The target is a ParB N-terminal domain-containing protein from Pseudomonas.

Target sequence: MWNGLLAEGCYENNSITLLSPDLLLPTEQYIEERVVQVAHEITQEGFWLHPILVERDSWVIMDGHHRREFARRHLLRVVPCLMLDYSQVELKSRQAGVDVTAHEIIRRGLQGRPYPPKTTRHTVCSSLTVKCRYALADLVR

Starting minibinder sequence: MEKSVAERFSEAYDELKEEYGPEELREIIIEKFEEFMEEAKEAGESEEELNLLRRAFRDALQSIEEWARQ

Structure prediction before any mutation:
């Protein structure tokens, strides 16, 4: 069924916010192997290029759980977050026969009951730019 | 000197934890957080004040999690 929230139209929002990774509430469990891969990619690049997708009111993570964990392990002071509401994303389940909803995702984040890995997929509308460029050195201090 | 929305939330948490165990308290405090956020936004509180409320909620969650492990 088409999500009526997408009918409002998706367009770019300039709402990048720098937040402590400890303030973000995960909604999906991370995979250790992926955290290590992400750490290598960001460290080798020297720049943070993909903001964490964050629900504007609750600060639950929509996407970026592995980058958040990298930031925690490397003691980054802040991480770039794109602040969104669910009208700006297409939400799909990655598990056949399992429905996911914005409400349940937010509830799980608030309850500290994240989904297993690879449960949800959030896709920002094609009109939104989901890239940034922050020097890693600036995020540490 | 008026109490901030975050201070009022923390006081509500302190009162509620005397009445409920950790599992039930978590659900109640989630409802309170949502209520306080809605009221604060309707009152036009600054984003700084809303962030303090979000942080206070995070502190309450940590307190509940530690309690549940005892």

All structures and binding effects described here are predicted by computation, and none has been measured in the laboratory.

Step 1 swaps R26->F in helix 2 of the binder, and the prediction reads as a large loss in affinity against the parent, the best design so far. R26 lies against target Q111 and hydrogen bonds to its backbone. With phenylalanine, the binder cannot be placed reliably on the target. The ring has no hydrogen bond donor, so losing the backbone link is a plausible cause.

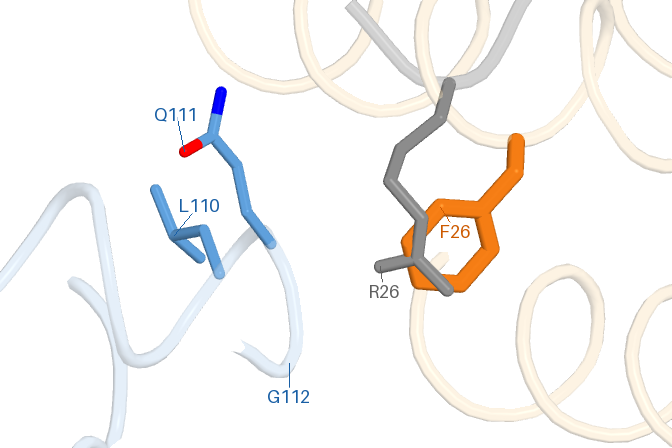
Close-up of R26->F with target L110, Q111 and G112, showing the old side chain in gray, the new one in orange and the target residues in blue. The close-ups each come from a single predicted structure, whose polar contacts are dashed; the text follows the consensus of the predictions, so the two can differ.

In step 2, the predicted consequence of I30->F is greatly weakened binding. I30, one turn further along helix 2, rests on target L110 and Q111, whereas the variant yields no dependable model of the complex. Both side chains are hydrophobic, which suggests that the site depends on the compact, branched shape of isoleucine.

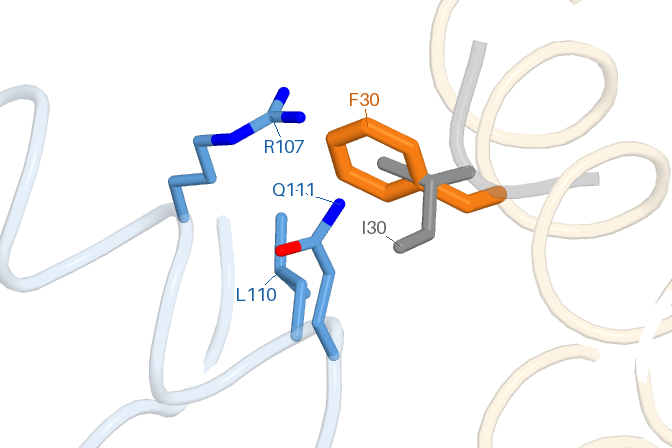
Close-up of I30->F with target R107, L110 and Q111.

Step 3 compares E31->D with the parent, and the computed outcome is positive for binding. E31, in helix 2, has no lasting contact with the target, but D31 forms a salt bridge with target R107. Binder E34 also gains a salt bridge to R107, and binder I30 now packs against it. The charge is unchanged, so the shorter side chain probably holds its carboxylate in a better position to meet the arginine. The swap is carried forward.

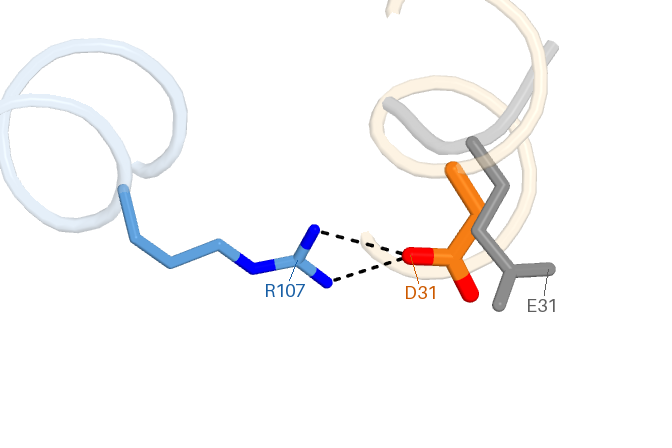
Close-up of E31->D with target R107.

For L61->G in step 4, the net prediction is much poorer binding. L61, in helix 3, only grazes target L110, and glycine makes no stable contact. The binder nevertheless shifts: its I30 moves from target L110 and Q111 to H103 and I106, its E27 loses a hydrogen bond to Q111, and its F33 meets target D57. Glycine removes hydrophobic bulk and favors helices poorly, so the leucine may serve mainly to support the binder's own structure.

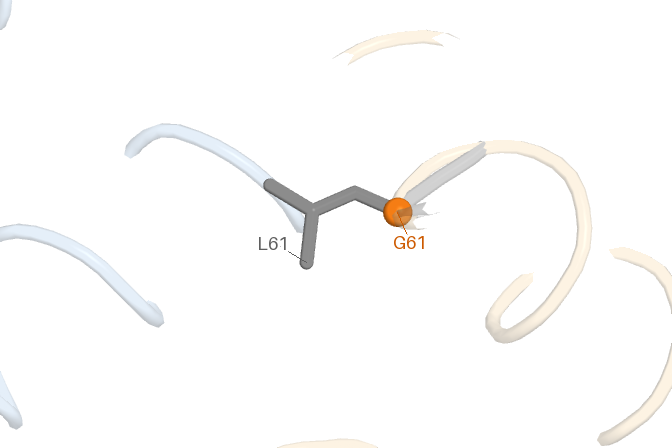
Close-up of L61->G, with the old binder laid onto the new pose and no target residue near enough to be drawn.

The modelled reading of step 5, R58->W, is a steep drop in affinity. In the parent, R58 of helix 3 hydrogen bonds to the backbone of target L23 and S58 and lies against target L23, L25 and W59. Tryptophan instead bonds to the backbone of target D22 and packs against only D22 and L23, while binder N51 loses its contact with W59. The rigid ring apparently cannot reproduce the reach of arginine, which combines a flexible nonpolar stem with a polar tip.

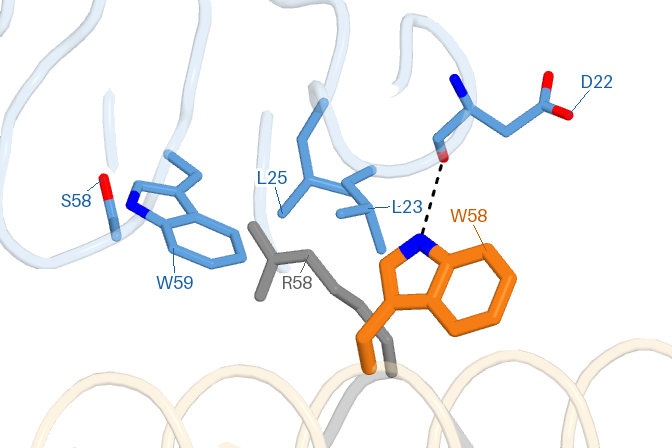
Close-up of R58->W with target D22, L23, L25, S58 and W59.

Step 6 introduces R58->L, with weakened binding as the expected consequence. Leucine keeps the packing against target L23, L25 and W59 but cannot hydrogen bond to the backbone. Its penalty is smaller than that of tryptophan, which suggests that both the packing and the hydrogen bonds of arginine contribute.

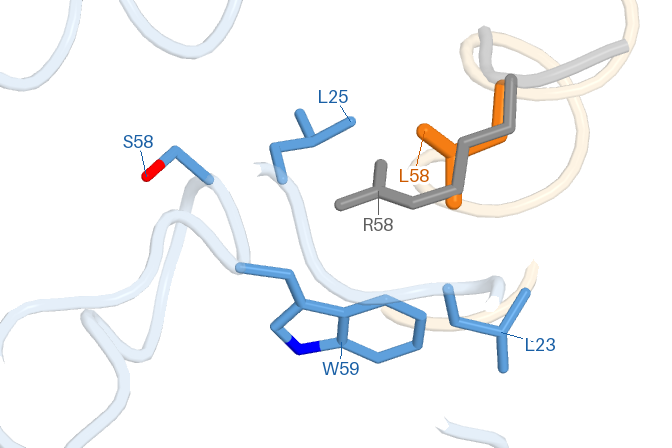
Close-up of R58->L with target L23, L25, S58 and W59.

Computed against the parent, E34->K in step 7 is negative for binding. E34, in helix 2, pairs with target R107 and packs against target L110, whereas lysine merely brushes target H103. Binder E27 and D31 also lose their salt bridges to R107, and binder I30 no longer rests on it. A positive charge within this acidic cluster probably repels the arginine and so disturbs the neighboring contacts.

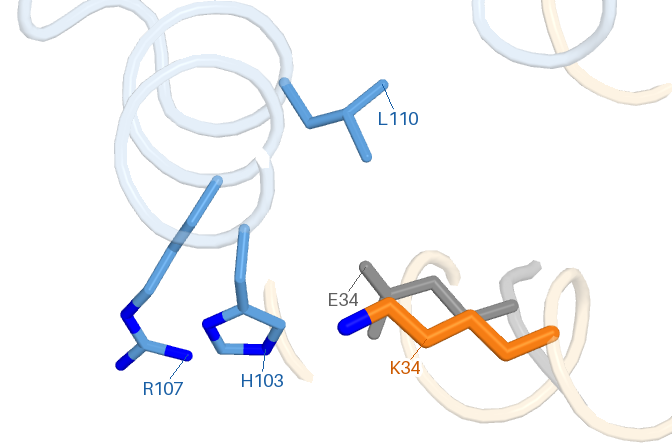
Close-up of E34->K with target H103, R107 and L110.

The overall result of step 8, N51->V, is far poorer predicted binding. N51, in helix 3, packs against target W59, and with valine no trustworthy arrangement of the two chains emerges. That contact alone does not explain so large an effect, although valine branches close to the backbone and may fit this helical position poorly.

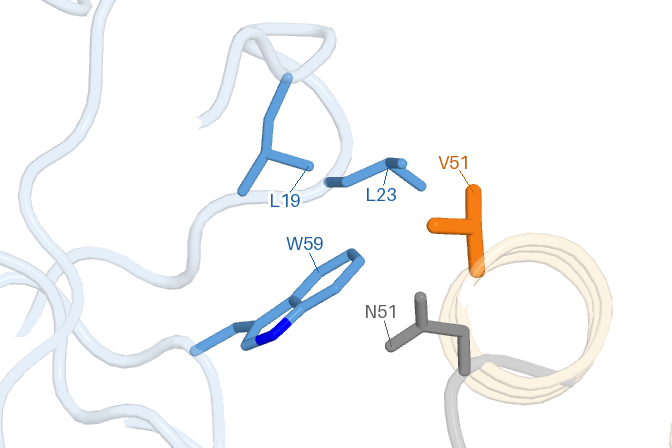
Close-up of N51->V with target L19, L23 and W59.

In step 9, the model points to a loss in affinity for E27->A. E27, in helix 2, forms a salt bridge with target R107 and both hydrogen bonds to and packs against target Q111. Alanine keeps none of these contacts, and binder I30 also parts from R107. A new contact between binder M37 and target D57 seems insufficient to replace a side chain that links two target residues.

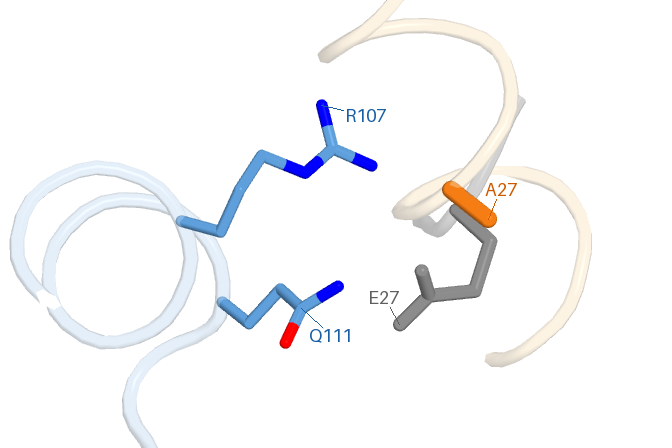
Close-up of E27->A with target R107 and Q111.

The computed consequence of F33->K in step 10 is severely weakened binding. F33, in helix 2, packs against target S58 and L110. With lysine, the binder adopts a different pose in which the new side chain makes only glancing contact with target R56. A flexible, charged residue is probably a poor substitute for a nonpolar ring against L110.

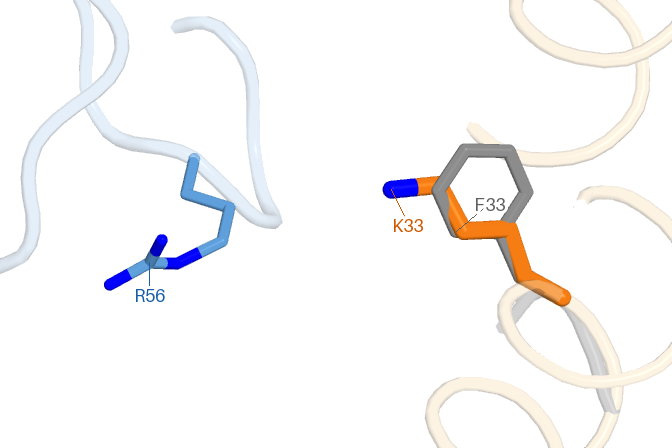
Close-up of F33->K with target R56, with the old binder laid onto the new pose.

Step 11 sets F33->Y against the parent, and the modelled outcome is negative for binding. Tyrosine hydrogen bonds to the backbone of target D57 but gives up the packing against target S58 and L110. Binder R58 gains a bond to the backbone of target D22, while binder E34, K41 and N51 stop packing against target L110, D57 and W59, respectively. The new hydrogen bonds appear to be worth less than the lost packing, and both swaps at position 33 point to a preference for a nonpolar side chain.

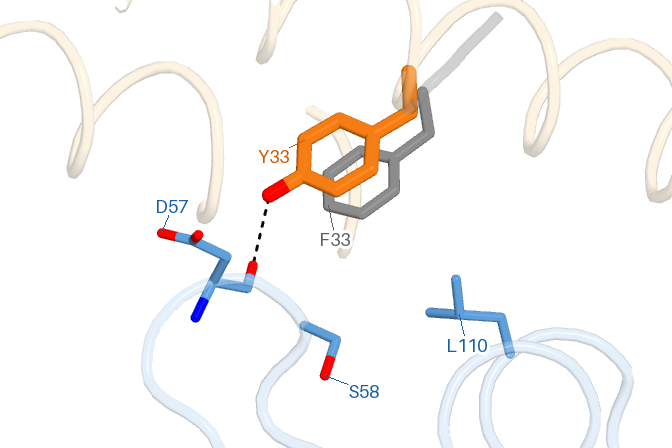
Close-up of F33->Y with target D57, S58 and L110.

For I30->W in step 12, the prediction comes down to much poorer binding. In the current parent, I30 fits against target R107, L110 and Q111, but the tryptophan variant has no reliable pose. As with phenylalanine, a large, flat ring probably does not match the space that isoleucine fills.

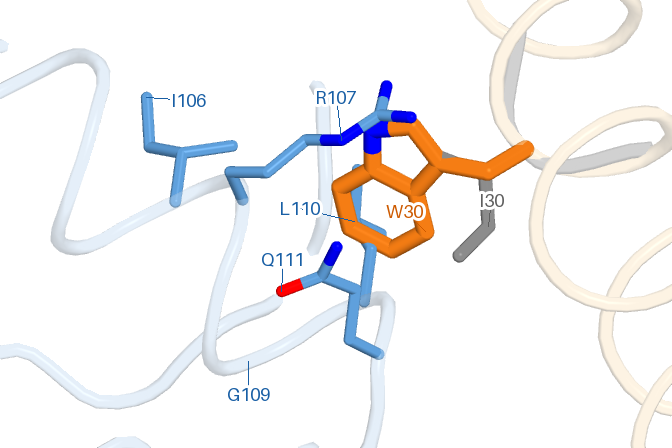
Close-up of I30->W with target I106, R107, G109, L110 and Q111, with the variant laid onto the earlier design's pose.

Step 13, R55->L, reads as a gain in predicted affinity. R55, in helix 3, makes only marginal contact with target L23, whereas leucine packs against it. Binder M37 also comes to rest on target D57. A nonpolar side chain likely suits the target leucine better than a charged one that has no steady polar partner across the interface. The swap is retained in the new parent.

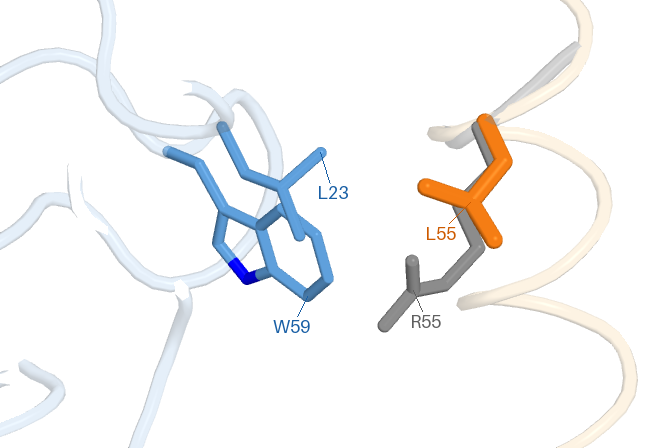
Close-up of R55->L with target L23 and W59.

The expected consequence of Q62->R in step 14 is essentially preserved binding. Neither glutamine nor arginine at this helix 3 position holds a contact with the target, which is consistent with the added charge making little difference. The parent keeps Q62.

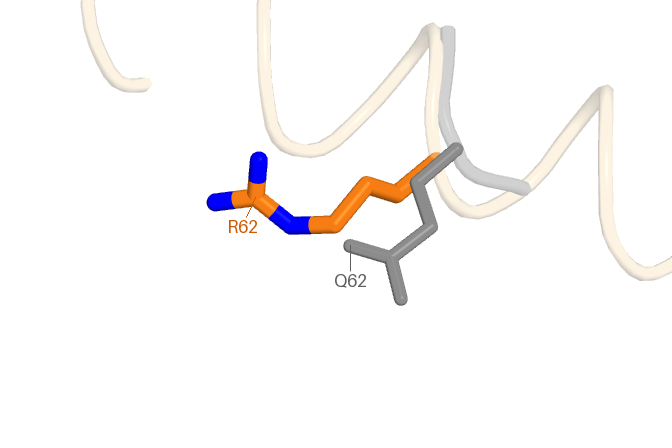
Close-up of Q62->R, with no target residue near enough to be drawn.

In step 15, M37->L is computed to be unfavorable for binding relative to the parent. Both residues pack against target D57 from helix 2, but with leucine, binder F33 loses its contact with target S58. The contacts explain this only in part; unbranched methionine may adapt more readily to the target loop and leave F33 in place.

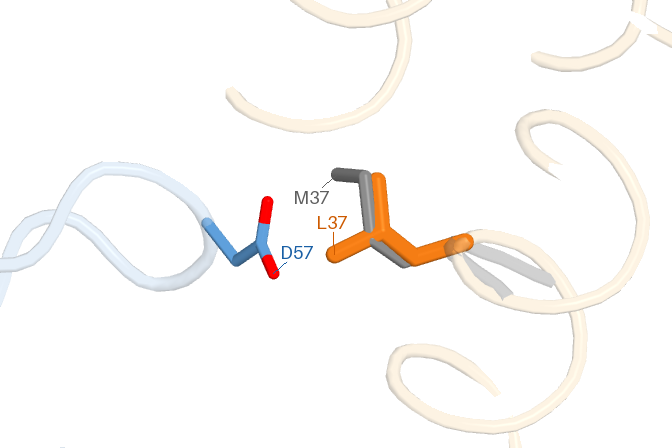
Close-up of M37->L with target D57.

The net effect of I30->K in step 16 is far poorer predicted binding. The packing of isoleucine against target R107, L110 and Q111 gives way to a complex that cannot be modelled with confidence. Lysine would bring a positive charge next to R107 and into a largely nonpolar contact. Together with the aromatic swaps, this suggests that position 30 needs both a hydrophobic character and a compact shape.

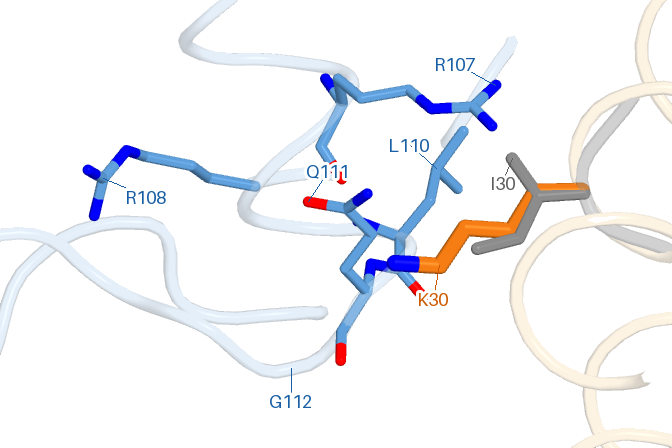
Close-up of I30->K with target R107, R108, L110, Q111 and G112, with the variant laid onto the earlier design's pose.

The best design overall is that of step 13, which carries E31->D and R55->L. It is predicted to bind far better than the starting design, and its interface is modelled with confidence.

Final sequence: MEKSVAERFSEAYDELKEEYGPEELREIIIDKFEEFMEEAKEAGESEEELNLLRLAFRDALQSIEEWARQ

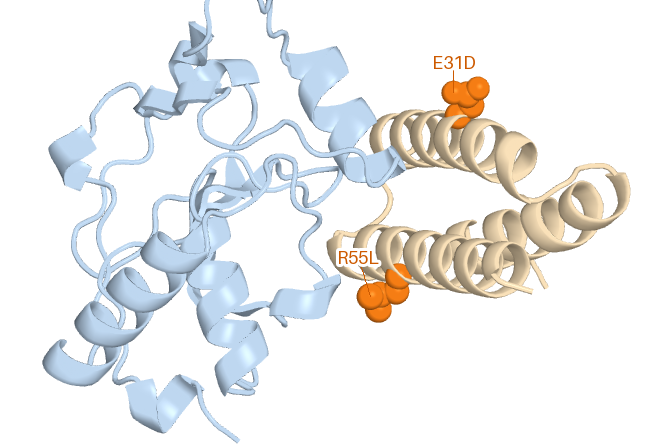
The whole final complex, with the target in pale blue, the binder in pale orange and the side chains that differ from the start as orange spheres.

At the target helix bearing R107, L110 and Q111, the predictions favor an acidic cluster beside closely fitted nonpolar residues. Binder E27, D31 and E34 all pair with R107, with aspartate preferred to glutamate at 31. A compact, branched I30 and a nonpolar aromatic F33 cover L110, and binder R26 supplies a hydrogen bond to the Q111 backbone. Binder F57 also rests on L110 but was not varied.

At target L23, L25 and the loop from R56 to W59, the predictions favor leucine at binder position 55, arginine at 58 for both packing and backbone hydrogen bonds, asparagine over valine at 51, and methionine over leucine at 37. Binder K41 and R54 form salt bridges with target D57, although neither was tested by a swap. The predictions disfavor aromatic rings at binder positions 26, 30 and 58, lysine at 30, 33 and 34, an added hydroxyl at 33, and removal of the side-chain bulk at 27 or 61.